Designing a helical minibinder against cingulin from Streptococcus iniae

The chemical problem at this site is to cover a long, largely nonpolar strip of helical surface while accommodating the arginines and glutamates along its edges. The target was a cingulin sequence from Streptococcus iniae, possibly a single domain, and the binder was a 92-residue miniprotein. All structures and binding changes here came from a model's predictions, and none was measured.

Target sequence: MGKLEDIYKTLKQKEDALETLENRFHARERERSDSYAELDHRRSQLELAIQDIYASANHFLHQEESINEESYSSLNRLVEMFQVELDEEYEREFRTLSLQEDDERQEYLKAHNRLEMSIEDLYRQKQELE

Starting binder: MDDYRDEFYEAYEEIRREIEDLLEEVEEEEEEDEDEEDEEEGEEKEEAIALAMFLLDIAYNMKIKAYELGFPINFPEDLAEDLLDWIKDSVR

Here is the predicted structure of the unmutated complex.
Amino acid sequence: MGKLEDIYKTLKQKEDALETLENRFHARERERSDSYAELDHRRSQLELAIQDIYASANHFLHQEESINEESYSSLNRLVEMFQVELDEEYEREFRTLSLQEDDERQEYLKAHNRLEMSIEDLYRQKQELE
Amino acid sequence: MDDYRDEFYEAYEEIRREIEDLLEEVEEEEEEDEDEEDEEEGEEKEEAIALAMFLLDIAYNMKIKAYELGFPINFPEDLAEDLLDWIKDSVR
């Protein structure tokens, strides 16, 4: 009587904990998806801003009579160097998000497995008493 | 964010002023030299300095946009120093 009721109570607690763990992990998945999307959006906005700056600079150079081919080449090199730096910062932030995702997935799998094994053991105990 | 923008502007302004000082030195040298070939060399130095100022302004604008979008690019200080060194080598 009391032993079987204790098993039912603990099963309910473990099943509720499993549902909570799953809900929290899925909420984190959505937050991470938003973080990736926000990173991509910021990158796209910066690339558009660089393109606008480049177009304005080219227009200015075209209007200047004393500007030569070296001026255009120097402008192109400057913008290319900046885009390389942008790519590097993008990859760095992307890797940070990816490592965080991997860490959270591994912790979730470990916690989920512990709860499942505990629930299986409790069902075995229940069968023995019934 | 306004404090970070002011610091970037101050660093930019210091480098820009140094380039302006170099331009003034080149202009003074041209006034002292009466040789026609020295005048053309002085004009080439002035054009190189003007190009460096233009490129510095462009680099600064790109850095401000990157900062506004959350990308901590440390580009302008290293590039500005490289541009300054290039100008000094060109005007020697």

At the start, the binder's second helix lay along the strip, setting Phe54, Leu55, Ile58 and Met62 against target residues that included Ile53, Phe60, Leu75, Leu78 and Phe82. The following loop placed Phe71 and Ile73 around the target's Leu86, and Leu79 of the third helix met the target's Leu78. Each step made substitutions in the best binder so far, called the reference.

Step 1. F54L/L69Q/D78E was computed to be about neutral, and the starting design remained the reference. In the second helix, Leu54 kept the target's Phe60 and Leu61 but lost Ala57, while Gln69 preserved the backbone hydrogen bond to target Arg42 and the packing on Gln45 and Leu46. In the third helix, Glu78 came near the target's like-charged Glu85, a potential repulsion.

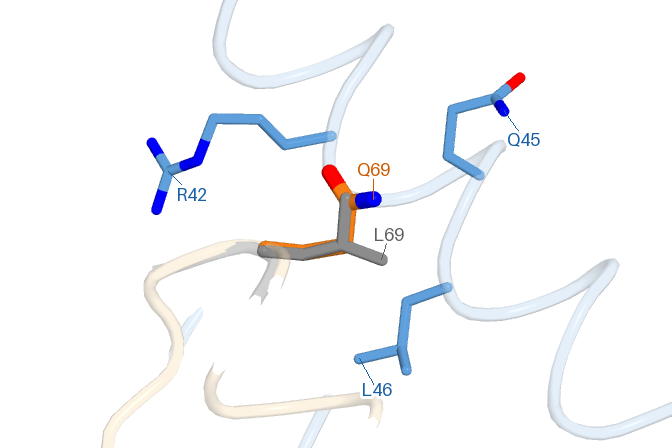
L69Q beside target Arg42, Gln45 and Leu46, with the old side chain in gray, the new one in orange and target residues in blue. These views use one predicted model apiece and draw its polar contacts as dashes; the text follows the consensus of the predictions, so the two can differ.

Step 2. K63L/K65V/L69Y made little computed difference and was set aside. Along the second helix, Leu63 settled against target Phe82, which the lysine had only grazed, and position 65 traded target Ala49 for Leu46. Tyr69 reproduced the leucine's contacts. Making this stretch less charged brought no evident reward.

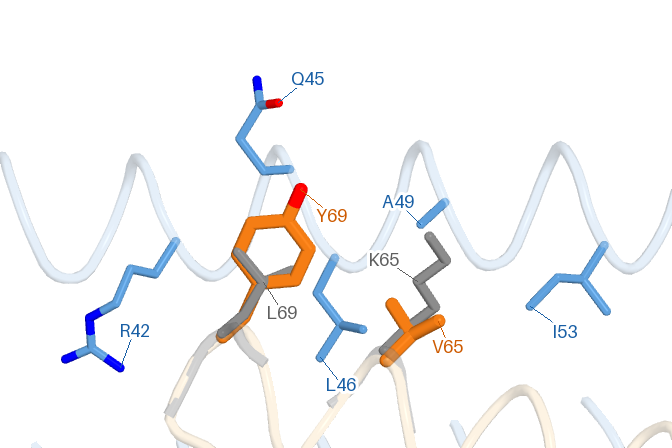
L69Y and K65V with target Arg42, Gln45, Leu46, Ala49 and Ile53.

Step 3. For G70D, the computed effect was negligible. The loop glycine had only brushed target Arg42, and the aspartate formed a backbone hydrogen bond to it. No salt bridge appeared despite the opposite charges, and the glycine was retained.

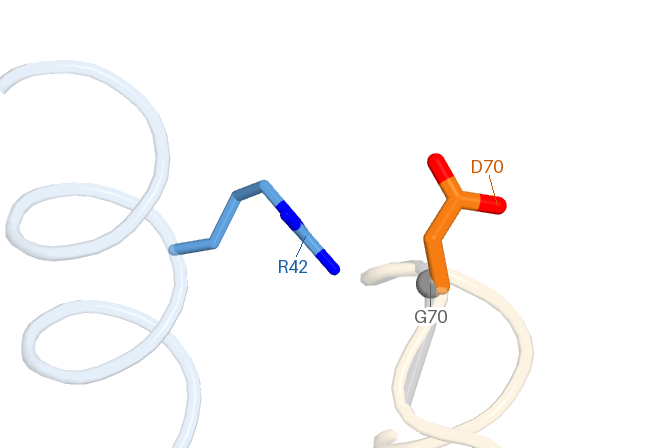
G70D next to target Arg42.

Step 4. F54W/F71M/W86F was computed to be strongly unfavorable. Trp54 kept the phenylalanine's partners, and the binder's Phe86 gained contact with target Glu70. In the loop, however, Met71 lost the target's Arg43 and Leu86 and reached Glu89 and Tyr90 instead. The binder's Ile58 and Met62 also shed contacts, and Leu69 lost its hydrogen bond. Replacing the ring at 71 with a flexible chain may have loosened the interface, though this combination could not establish that.

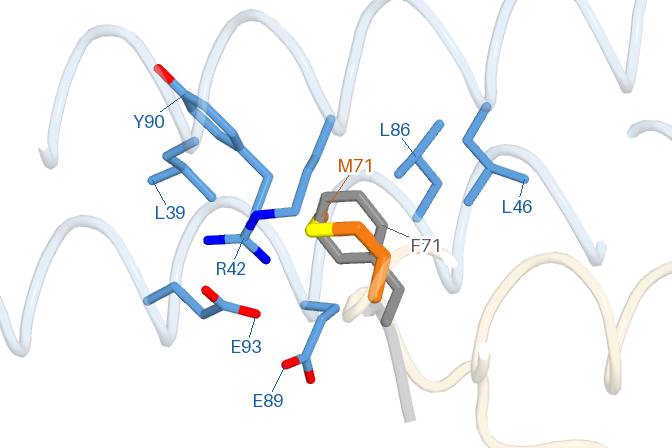
F71M among target Leu39, Arg42, Leu46, Leu86, Glu89, Tyr90 and Glu93.

Step 5. With K65F/F71D/I73W, the prediction was again very unfavorable, and the model could not place the binder reliably. Previously Lys65 had rested on target Ala49, Phe71 in a pocket lined by target Leu39, Arg42, Arg43, Leu46 and Leu86, and Ile73 on target Phe82, Glu85 and Leu86. A carboxylate among leucines or crowding by the new rings could each have contributed.

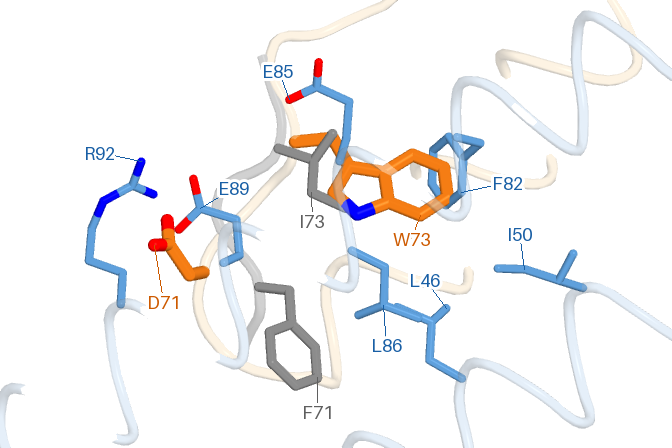
F71D and I73W laid onto the earlier design's pose, with target Leu46, Ile50, Phe82, Glu85, Leu86, Glu89 and Arg92.

Step 6. F71K alone was computed to be highly unfavorable, leaving no dependable bound arrangement. Lysine offers no broad face to the target's leucines, and it would bring a positive charge close to target Arg42 and Arg43. Changing this loop position was enough to undo the modelled complex.

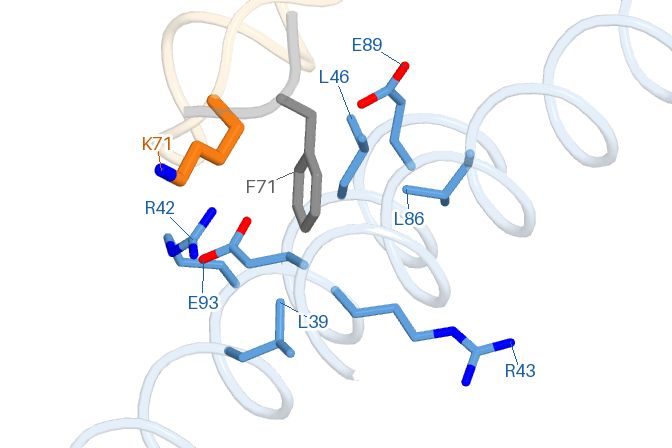
F71K laid onto the earlier design's pose, with target Leu39, Arg42, Arg43, Leu46, Leu86, Glu89 and Glu93.

Step 7. F71W came out essentially neutral in the calculation, so Phe71 stayed. Tryptophan kept all the phenylalanine's partners, extended to target Glu89 and Tyr90, and hydrogen bonded to the backbone of target Arg42. The pocket apparently accepted a larger aromatic ring without rewarding the extra reach.

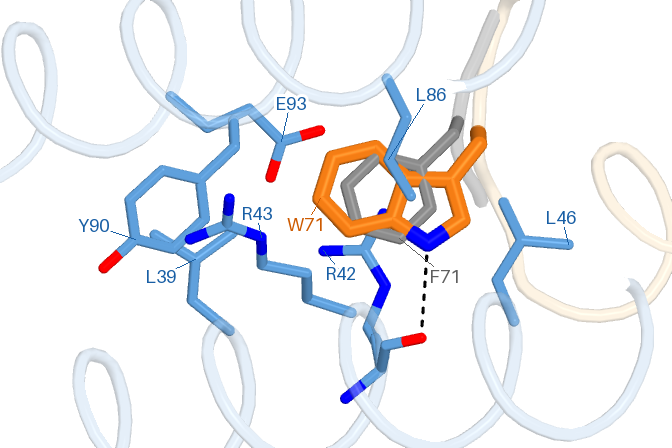
F71W with target Leu39, Arg42, Arg43, Leu46, Leu86, Tyr90 and Glu93.

Step 8. K63N/L69Q/N74P was computed to be favorable and became the reference. Asn63, like the lysine, scarcely met target Phe82. Gln69 kept the leucine's interactions and added packing on target Arg42. Pro74 rested on target Glu85, where the asparagine had made no lasting contact, and the binder's Leu79 picked up target Arg77. Proline may have stiffened the loop in a useful shape, but no substitution was isolated, and L69Q had also been part of the neutral first step.

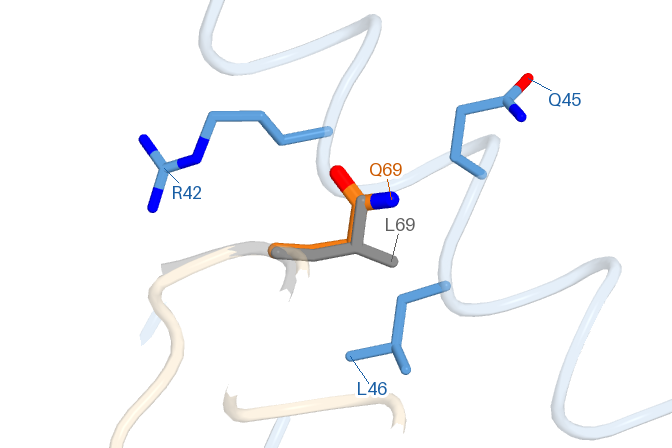
L69Q against target Arg42, Gln45 and Leu46.

Step 9. F71L carried a large computed penalty. Leucine held target Arg42 and Leu46 and touched Glu89, but lost Leu39, Arg43 and Leu86. The binder's Ile58 and Ala66 lost contacts too, and Gln69 gave up its hydrogen bond. Hydrophobicity alone was evidently insufficient, and the pocket seemed to need a broad, flat ring.

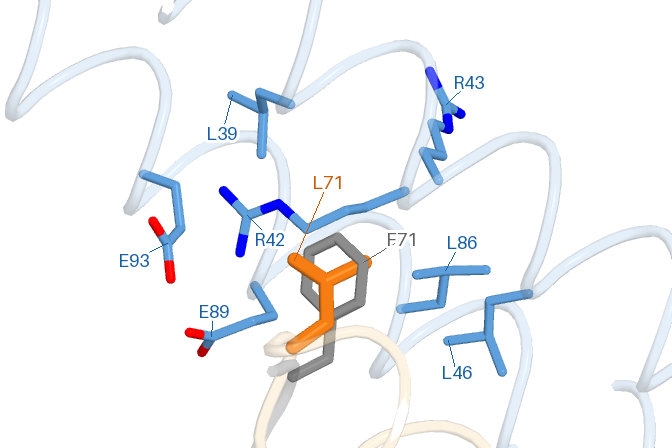
F71L with target Leu39, Arg42, Arg43, Leu46, Leu86, Glu89 and Glu93.

Step 10. F54L/P76G/L79V was computed to be unfavorable. Leu54 again lost target Ala57, Gly76 gave up the proline's faint contact with target Leu78 and Met81, and Val79 kept Leu78 but no longer reached Arg77 or Met81. The binder's Pro74 also left target Glu85. Since F54L had been tolerated in step 1, a looser loop or the shorter side chain at 79 was the likelier cause.

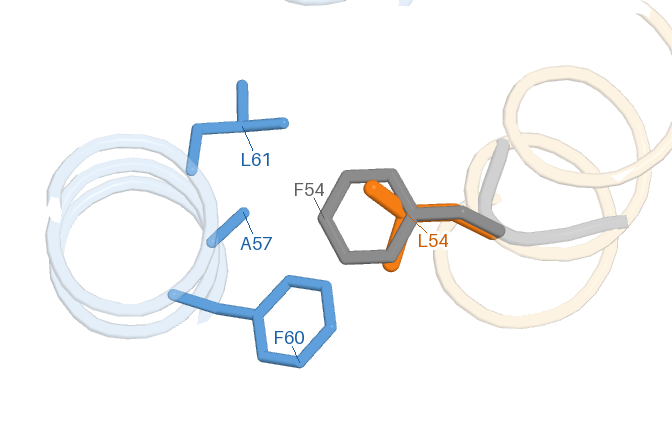
F54L facing target Ala57, Phe60 and Leu61.

Step 11. L51A left the prediction about where it was and was not kept. The leucine had lain against target Ser71, which alanine hardly reached, and the binder's Leu55, Gln69 and Ile73 each shed a contact. A leucine on a small polar residue at the interface edge probably contributed little.

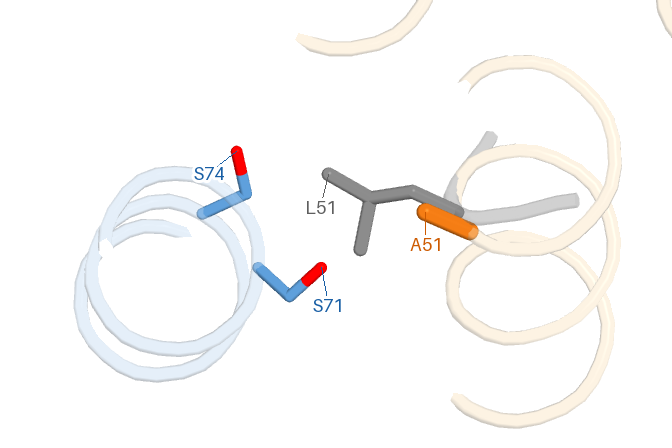
L51A near target Ser71 and Ser74.

Step 12. The computed effect of I58V/A59F/L79F was close to nil, and the reference stood. Val58 kept target Leu78 but lost Ile53 and Ala57, whereas Phe59 added target Phe82 to the alanine's contact with Leu78. Phe79 covered target Leu78 and Met81 without the leucine's reach to Arg77. Gains and losses within this nonpolar cluster may have cancelled.

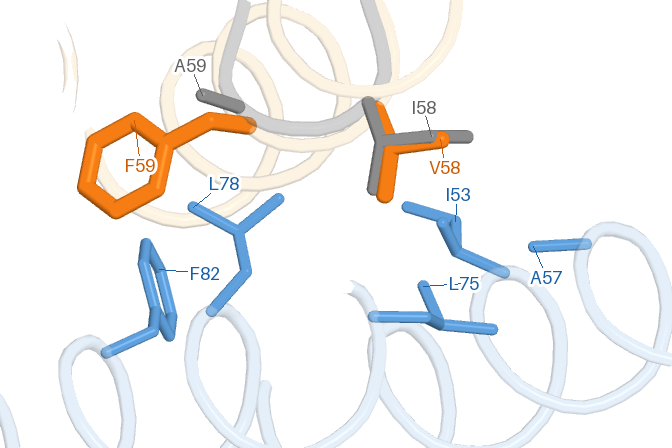
I58V and A59F with target Ile53, Ala57, Leu75, Leu78 and Phe82.

Step 13. E47N was neither favorable nor unfavorable in the model and was dropped. The glutamate, early in the second helix, had no persistent partner, and asparagine merely skimmed target Ser66. Charge at this outlying position seemed to matter little.

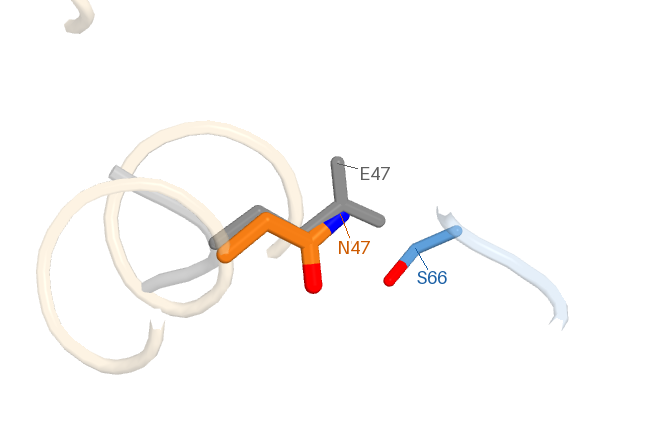
E47N near target Ser66.

Step 14. F71K, now made in the step 8 reference, was once more computed to be strongly unfavorable. With the ring gone from the target's leucine and arginine pocket, no trustworthy placement emerged. The substitutions adopted in step 8 could not compensate.

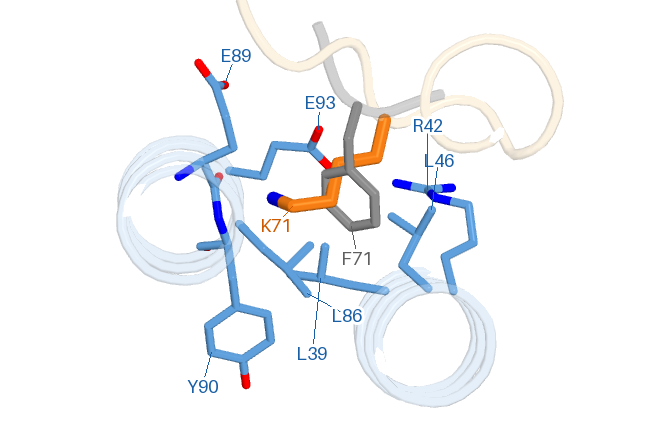
F71K with target Leu39, Arg42, Leu46, Leu86, Glu89, Tyr90 and Glu93.

Step 15. K65E produced no appreciable computed change, and lysine was kept. Glutamate lay on target Ala49 just as lysine had. Indifference to charge reversal suggested that this helix position used mainly the aliphatic part of its side chain.

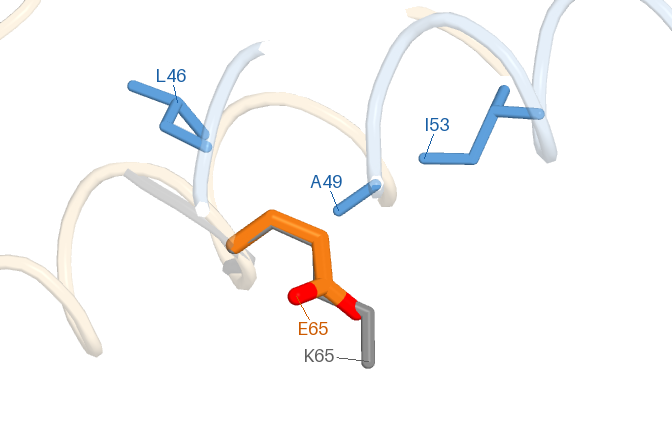
K65E with target Leu46, Ala49 and Ile53.

Step 16. A59G was computed to be unfavorable. The alanine methyl had sat against target Leu78, and glycine left only a glancing contact. Elsewhere the binder's Gln69, Ile73 and Leu79 lost contacts, while Asn61 and Met62 gained some. Both the missing methyl and glycine's poor helix propensity could explain the cost.

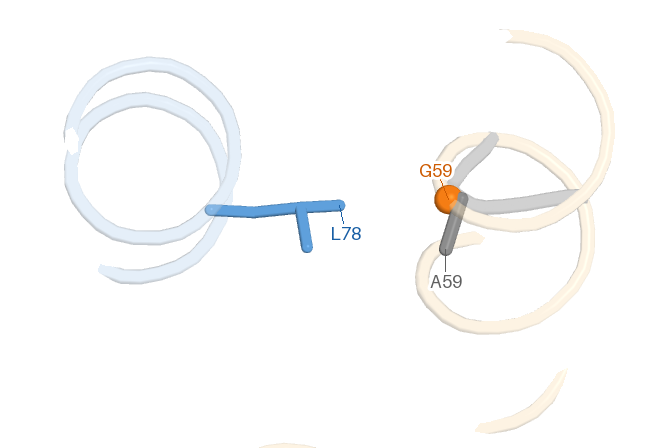
A59G opposite target Leu78.

Step 17. L55F/I58T/F71W was roughly even with the reference in the prediction and did not replace it. Phe55 exchanged target Leu78 for Ser71 while keeping Ser74 and Leu75, and Thr58 retained Leu78 but lost Ile53 and Ala57. Trp71 repeated the extended contacts of step 7. Reduced helix packing thus seemed tolerable in this combination, with an aromatic ring still in the pocket.

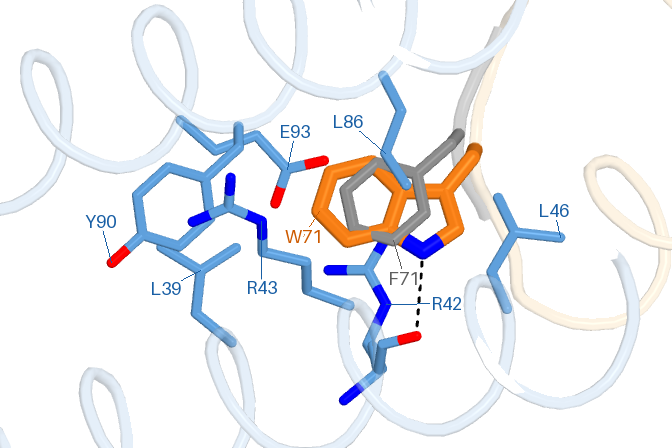
F71W among target Leu39, Arg42, Arg43, Leu46, Leu86, Tyr90 and Glu93.

Step 18. On its own, F71D was computed to be severely unfavorable, with no credible bound position. Aspartate might in principle pair with target Arg42 or Arg43, but it is short and costly to bury among leucines. The ring had probably used those arginines as packing surfaces.

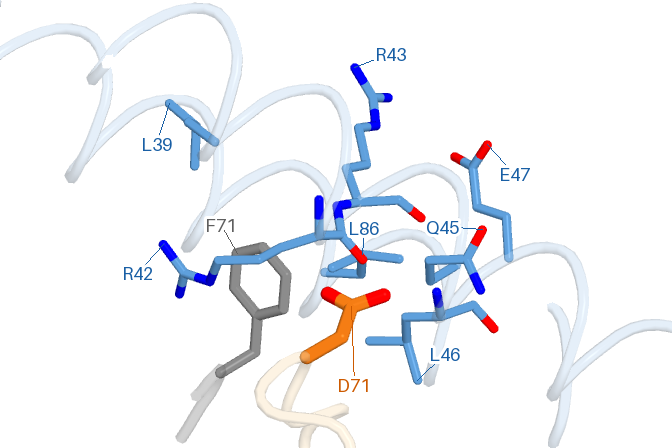
F71D laid onto the earlier design's pose, with target Leu39, Arg42, Arg43, Gln45, Leu46, Glu47 and Leu86.

Step 19. L79F by itself was computed to be favorable and became the reference. In the third helix, phenylalanine kept the leucine's contacts with target Arg77, Leu78 and Met81 and extended to Ser74. The binder's Asn61 gained target Ile53, while Leu55 withdrew from target Ser74 and Leu78, and Ile73 from Glu89. The ring probably covered this patch more fully. In step 12 it had missed Ser74 and Arg77, so its benefit appeared to depend on the accompanying residues.

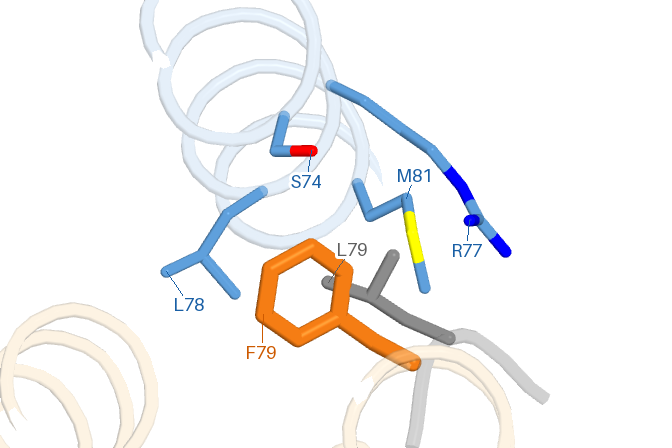
L79F against target Ser74, Arg77, Leu78 and Met81.

The best design overall carried K63N/L69Q/N74P/L79F and was computed to be much more favorable than the start. Its interface was confidently predicted and included a salt bridge between the binder's Asp82 and target Arg77.

Final binder: MDDYRDEFYEAYEEIRREIEDLLEEVEEEEEEDEDEEDEEEGEEKEEAIALAMFLLDIAYNMNIKAYEQGFPIPFPEDFAEDLLDWIKDSVR

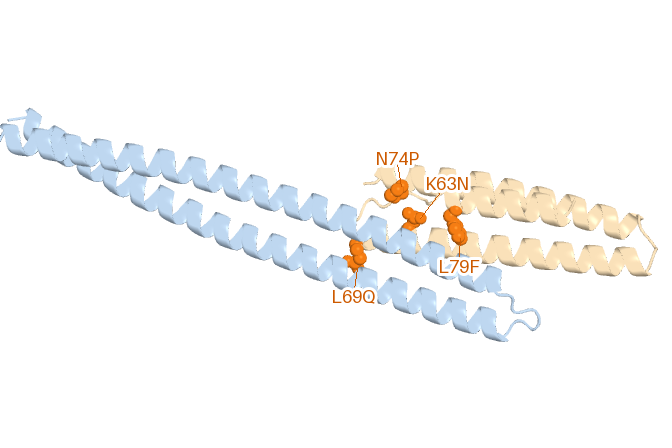
The whole final complex, with the target in pale blue, the binder in pale orange and the side chains that differ from the start as orange spheres.

Above all, the predictions favored an aromatic ring, phenylalanine or tryptophan, at binder position 71, in the pocket formed by the target's Leu39, Arg42, Arg43, Leu46 and Leu86. They also favored phenylalanine at 79 over the patch around target Leu78, a side chain of at least alanine's size at 59, and Asn63, Gln69 and Pro74 as a set. The binder's Phe54, Ile58, Met62 and Ile73 supplied nonpolar packing along the strip, although 54 and 58 accepted smaller residues in some combinations. Positions 47, 51, 65 and 70 tolerated the substitutions tried singly. The predictions argued against charged or aliphatic side chains at 71, glycine at 59 and, less certainly, a more flexible loop at 76 combined with a shorter side chain at 79.